User: A tryptophan sits among the strands of a site on my target, a LytTR family transcriptional regulator from Spirosoma. How does my 64-residue minibinder meet that surface?

Target: MTKPIYLHQNGHVSTYAALKSAQYELRMHLPNTGKIILPMADLMYLQAASNYCWLHWKDGQRILTPRTLKYYEPMLPEAWFVRPHRNCIVNIHYIDRMEYLYPDKGGLLHLHSGEILPVSRRRWVDIKNTYKHMRSQQALPLN

Starting binder: MSKEEVLAYKRRVEAAAAKGDSKAAKKAFDEFMKKVPGDKQFQVPGNATDLQVYMEVFNYFLSQ

Reply: A short binder strand pairs with the target's backbone at R62 and L64, beside that tryptophan, W54. The binder's second helix covers target Y52, and its third reaches target W54 and P31. All structures and binding effects here are computed, so none should be taken as a laboratory result. Each mutation is made in the template, meaning the best binder design so far.

User: In which direction does Q41L move binding?

Reply: Binder Q41, in the loop before the strand, rests against target M28, I63 and T65 and hydrogen-bonds to H29 and T65. Predicted binding improves, and this design becomes the template. Leucine keeps the packing but loses those hydrogen bonds, while binder F42 comes away from target P31. The methionine and isoleucine of this patch probably suit a nonpolar partner better than an amide.

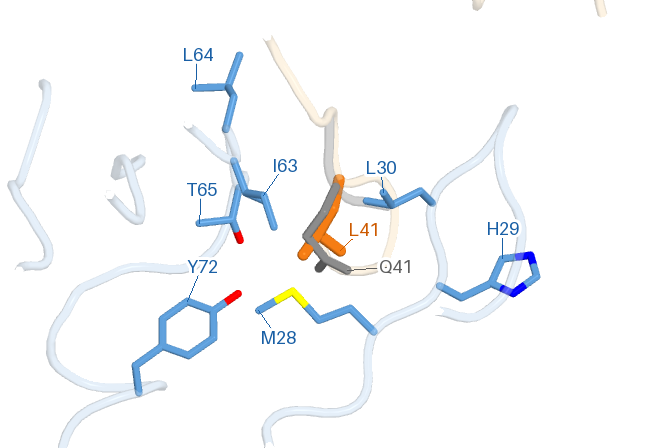
Q41L, with the old side chain in gray, the new in orange, and target residues including M28, I63 and T65 in blue. Only one of the repeated predictions is pictured each time, with dashes for its possible hydrogen bonds; the text goes by what most predictions agree on, which may be fewer bonds.

User: Is A15E an improvement?

Reply: Binder A15 lies in the first helix and has no stable contact with the target. Predicted binding is neither better nor worse, so the template stays. Glutamate finds no partner either, which likely explains the indifference.

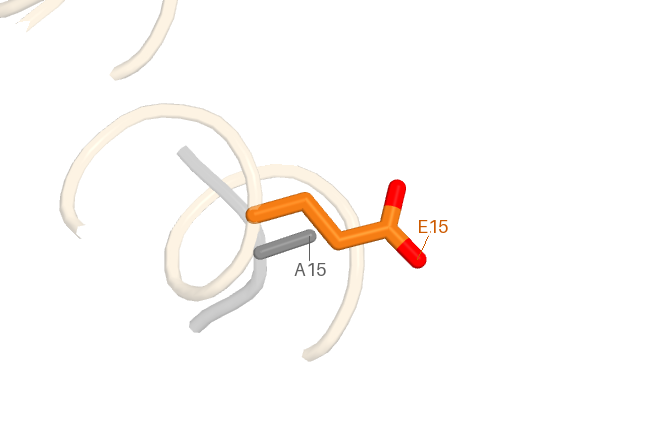
A15E, with no target residue near enough to show.

User: Would P45V help or hurt the interaction?

Reply: Binder P45, in the strand, only grazes target G60, Q61 and R62. The mutation is predicted to hurt badly. Valine makes no lasting contact, and binder G46 loses its backbone hydrogen bond to target G60, although binder D50 gains a salt bridge to target R62. Proline's ring restricts the backbone, which may position the next residue for pairing.

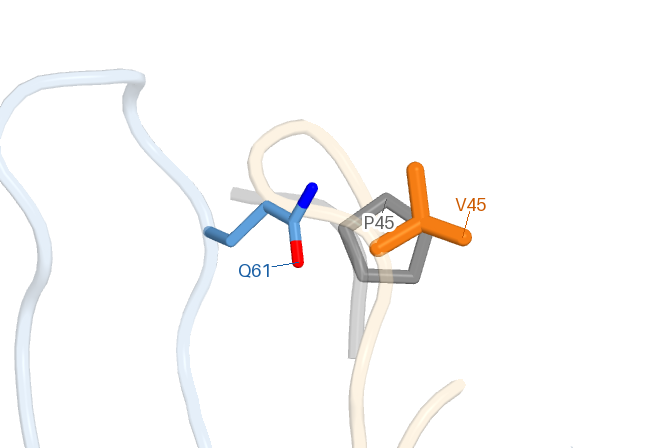
P45V beside target Q61.

User: Is V53F affinity-enhancing, affinity-reducing or neutral?

Reply: Binder V53, in the third helix, sits against target W54. The design is predicted to be strongly affinity-reducing. No reliable bound arrangement emerges, so the new contacts are unknown. A phenyl ring may simply be too large for the space valine fills.

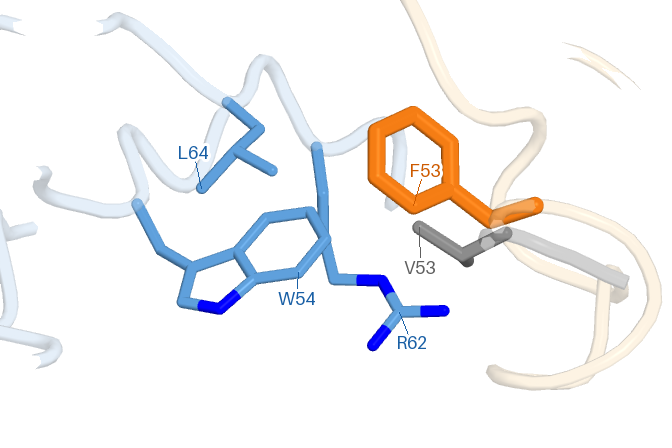
V53F with target W54, R62 and L64.

User: How would binding shift with F29L?

Reply: Binder F29, in the second helix, lies against target Y52 and L64. Binding is expected to weaken sharply, and the binder cannot be placed with confidence. Leucine is still hydrophobic, so this spot seems to need the reach or flat face of an aromatic ring.

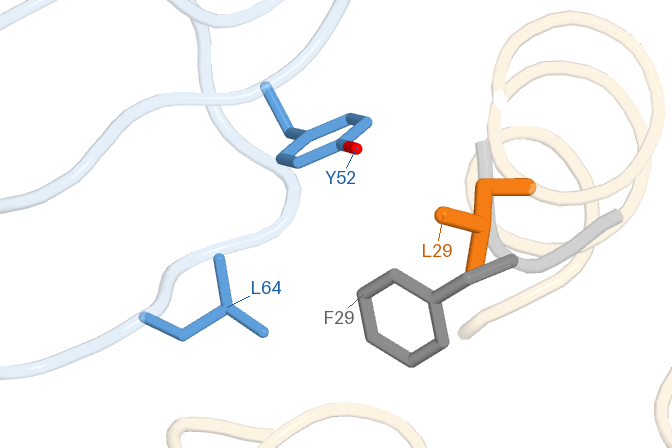
F29L with target Y52 and L64.

User: Which way does binding go with P45G?

Reply: This replaces the binder proline that skims target G60, Q61 and R62. Modelled binding deteriorates greatly. Glycine keeps the same faint contacts, so they don't explain the drop. A more flexible backbone plausibly costs more to order on binding.

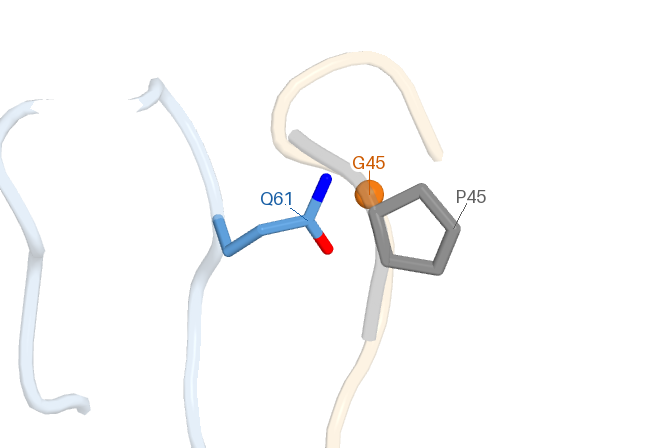
P45G beside target Q61.

User: Does V44Q improve on the template?

Reply: Binder V44, in the strand, touches target W54 and pairs backbone to backbone with target R62. The prediction is a large regression, with no dependable model of the complex. Glutamine probably puts a polar amide where it gives up water without finding hydrogen-bond partners.

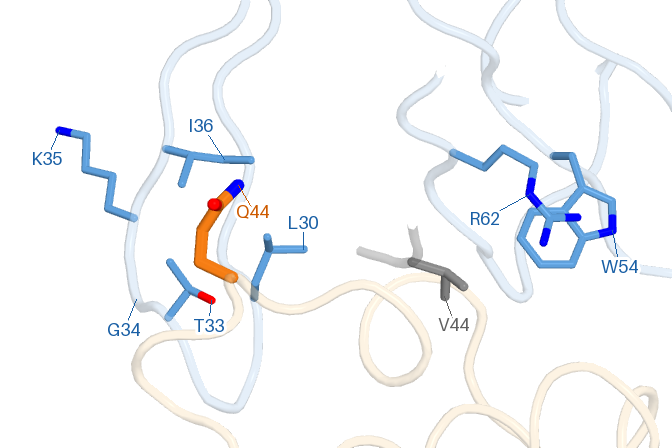
V44Q laid onto the template's pose, with target residues including W54 and R62.

User: Does K40E help or hurt?

Reply: In the template, binder loop residue K40 lightly brushes target L64 and P66. Glutamate is predicted to hurt considerably. It makes only glancing contact with target P31, L64, T65 and P66, while binder L41 picks up target L30. Those contacts don't account for the loss, though a negative charge next to binder D39 might unsettle the loop.

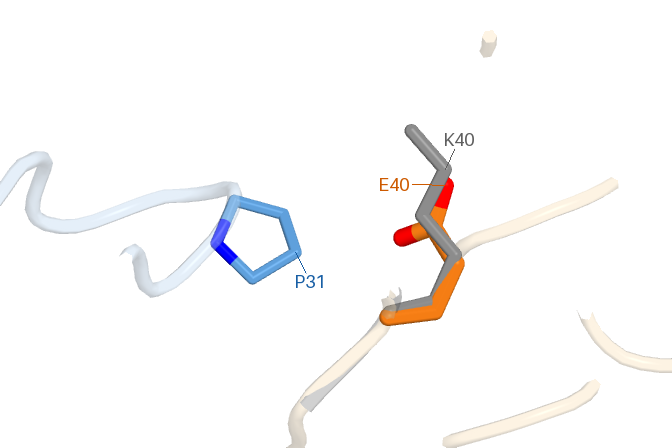
K40E near target P31.

User: How would you classify K40Y?

Reply: The same binder lysine, at the fringe of target L64 and P66, becomes aromatic. The design is affinity-reducing in the predictions, though less so than K40E. Tyrosine skims target H29, L64, T65 and P66, and binder K26 and D30 gain hydrogen bonds to target S50. The contacts offer no clear cause; perhaps a rigid ring fits this loop less well than a flexible chain.

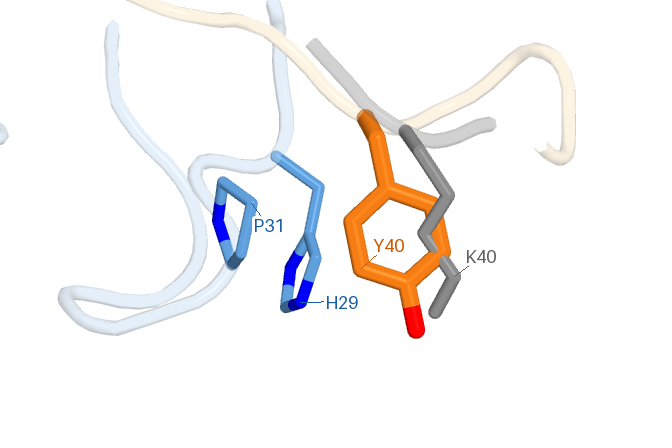
K40Y near target H29 and P31.

User: What happens to binding if the binder takes on F42V?

Reply: Binder F42 ties the strand to target L64 through a backbone hydrogen bond. Predicted binding weakens severely, and no convincing pose remains. Valine can make the same backbone bond, which suggests that the large ring matters, possibly by bracing the strand.

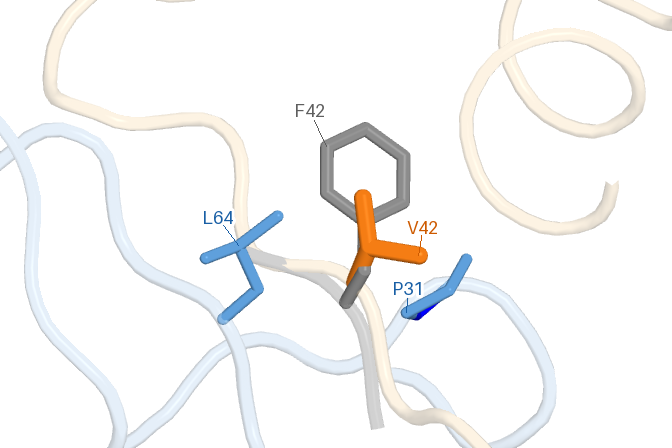
F42V with target P31 and L64.

User: What is the direction of change for P37K?

Reply: Binder P37, in the loop after the second helix, just reaches target P66. Computed binding deteriorates steeply, leaving the binder's placement uncertain. With so little direct contact to lose, the likelier cost is the shape proline gives the loop.

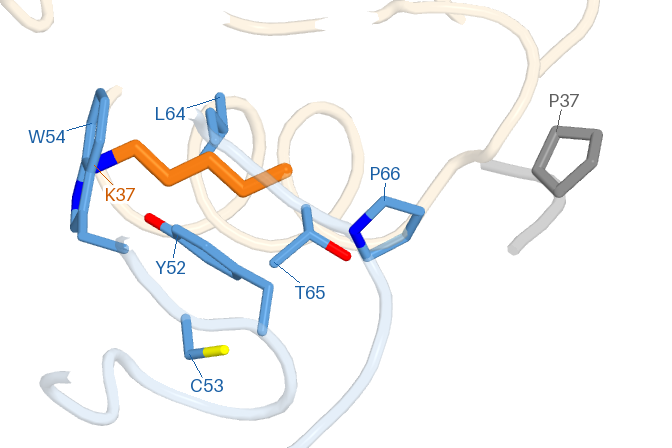
P37K laid onto the template's pose, with target residues including Y52, L64 and P66.

User: Does V57E represent an improvement?

Reply: Binder V57, in the third helix, has marginal contact with target L64. The design is a major predicted regression, without a trustworthy bound structure. A carboxylate is probably costly to bury between the binder's helix and that leucine.

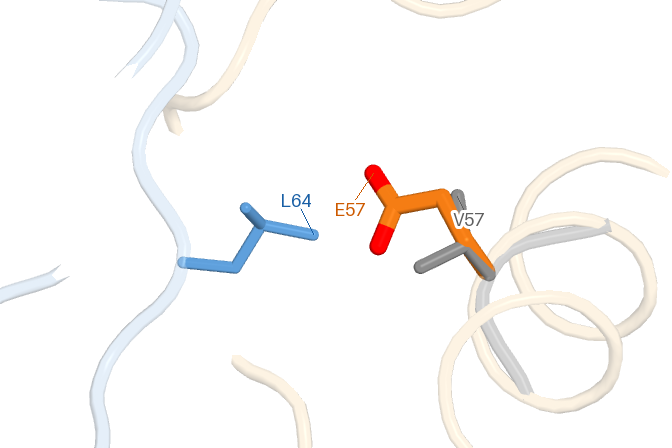
V57E laid onto the template's pose, beside target L64.

User: Would F42L help or hurt?

Reply: This returns to the binder phenylalanine whose backbone pairs with target L64. Leucine is expected to hurt a great deal. It keeps that bond and even packs against target N32, so the contacts don't explain the result. Together with F42V, it suggests that smaller aliphatic groups cannot replace the support the ring provides.

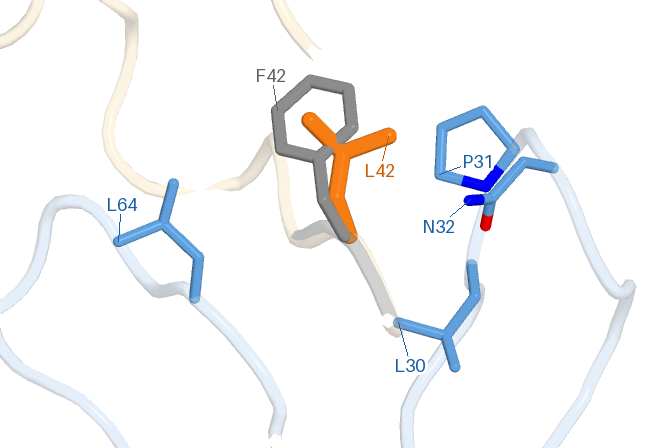
F42L with target L30, P31, N32 and L64.

User: Is V44F enhancing, reducing or neutral for affinity?

Reply: Binder V44 leans on target W54 while its backbone bonds to target R62. The design is predicted to be affinity-enhancing and becomes the template, with Q41L retained. Phenylalanine keeps both interactions and also reaches target L64. It likely fills the hydrophobic space between the tryptophan and leucine more completely than valine does.

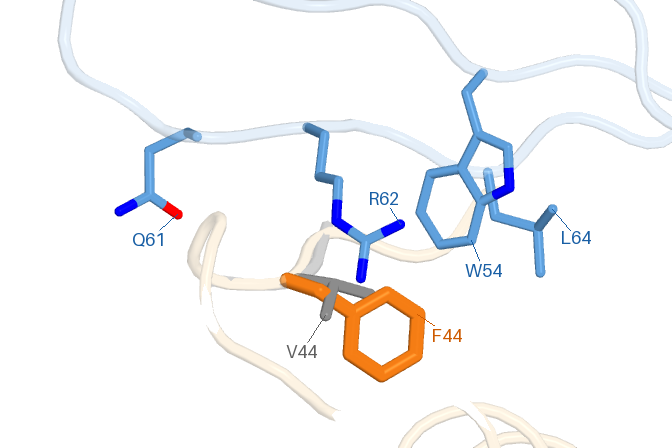
V44F with target W54, Q61, R62 and L64.

User: How would D39N shift binding?

Reply: Binder D39, in the loop, makes only slight contact with target H29. Binding is not expected to shift appreciably, and the template is unchanged. Asparagine grazes the same histidine, so the charge here seems to contribute little.

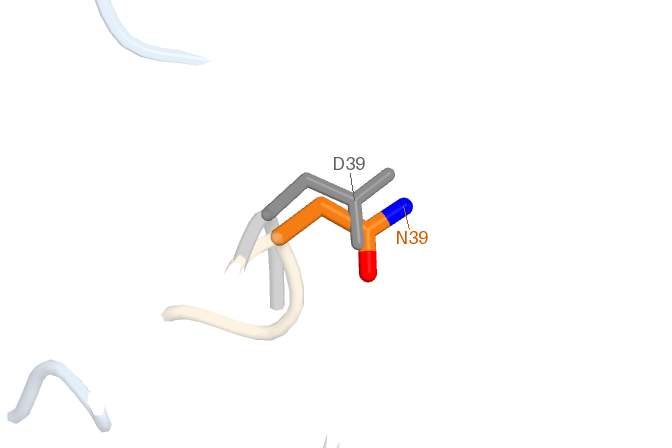
D39N, with no target residue close enough to draw.

User: Which way does F44Y take binding?

Reply: Binder F44 spans target W54 and L64 and bonds to the backbone of R62. Predicted binding deteriorates. Tyrosine holds on to target W54 and R62 but loses L64. Its hydroxyl may displace the ring in a nonpolar space, consistent with the poor showing of glutamine here.

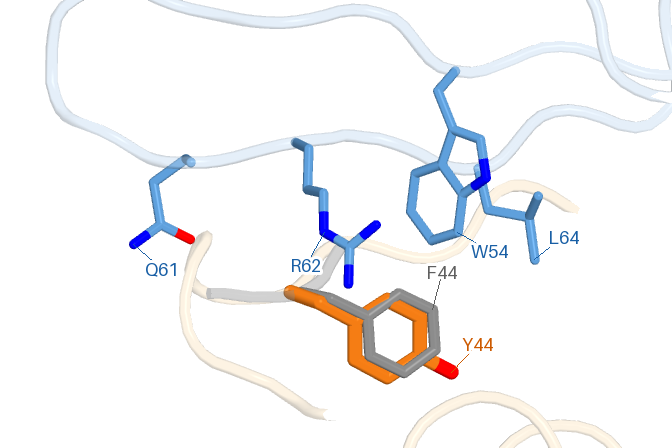
F44Y with target W54, Q61, R62 and L64.

User: Is K40M better than the template?

Reply: Binder K40 still only skirts target L64 and P66. Modelled binding is about the same, so lysine stays. Methionine settles against target P31 without evident benefit. The positive charge therefore looks dispensable, and a flexible, unbranched chain seems better tolerated than an acid or a ring.

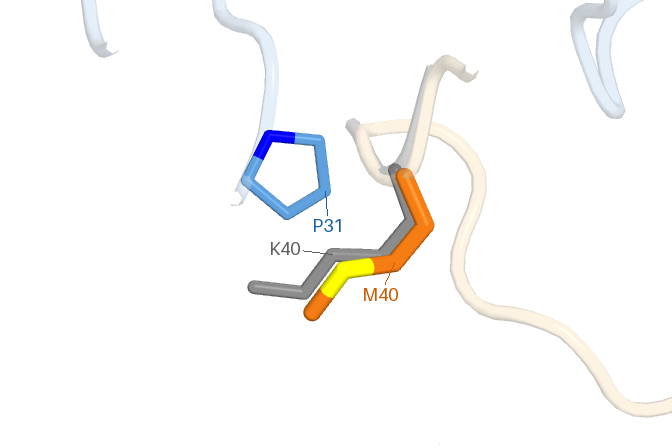
K40M beside target P31.

User: Is P37T likely to help or hurt?

Reply: Binder P37 sits at the edge of target P66. Threonine is predicted to hurt substantially. It has no persistent contact, and three packing interactions disappear: binder V36 with target P66, binder F44 with target L64, and binder Y60 with target P31. A salt bridge from binder D39 to target R67 and a hydrogen bond from binder Q43 to target Q61 don't compensate. Such scattered changes suggest that the proline helps seat the whole interface.

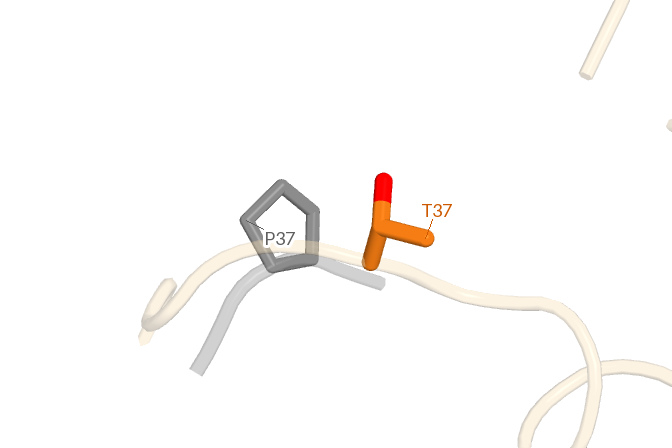
P37T, with no target residue within drawing range.

User: How does P45G classify on the template that carries F44?

Reply: Binder P45 again lightly touches target G60, Q61 and R62. The prediction is strongly affinity-reducing. Glycine brushes only target G60 and R62, and binder F44 loses its packing against target L64. A looser backbone may let that neighboring ring slip.

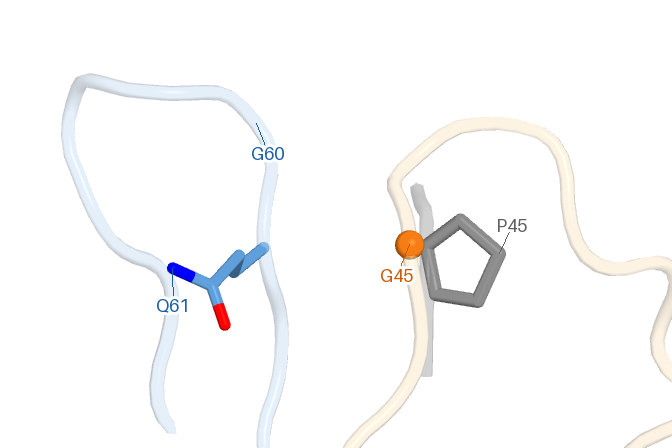
P45G with target G60 and Q61.

User: Which design is best overall?

Reply: It is Q41L/V44F, which is predicted to bind far better than the start and has a confidently modelled interface.

Final binder: MSKEEVLAYKRRVEAAAAKGDSKAAKKAFDEFMKKVPGDKLFQFPGNATDLQVYMEVFNYFLSQ

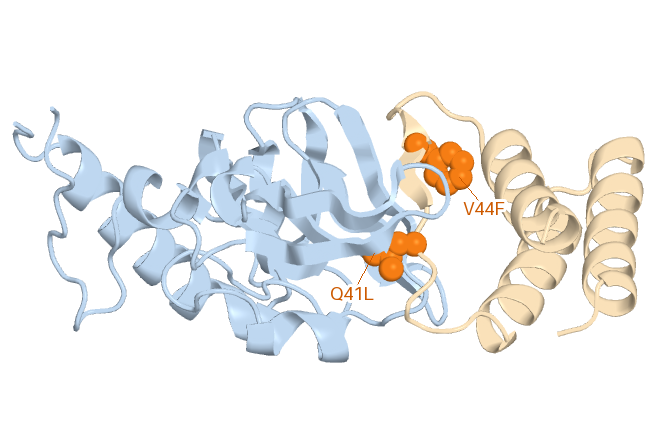
The whole final complex, with the target in pale blue, the binder in pale orange, and the Q41L/V44F side chains as orange spheres.

User: What does this target want from a binder?

Reply: The predictions favor a paired strand surrounded by well-fitted hydrophobic side chains. Binder F42, F44 and G46 bond to the backbone of target L64, R62 and G60, respectively. Leucine at binder position 41 suits the target's M28, I63 and T65 patch, and phenylalanine at binder position 44 bridges target W54 and L64.

Around the strand, binder F29 and M33 cover target Y52 and L64, binder D30 hydrogen-bonds to that tyrosine, and binder V53 and Y60 meet target W54 and P31, respectively. On the binder, the predictions favor keeping phenylalanine at 29 and 42, compact valine at 53 and 57, and proline at 37 and 45, even though those prolines hardly touch the target.

They disfavor polar groups at binder position 44, a bulky ring at 53, glutamate at 40 or 57, and tyrosine at 40. A15E, D39N and K40M appear tolerated but bring no predicted gain.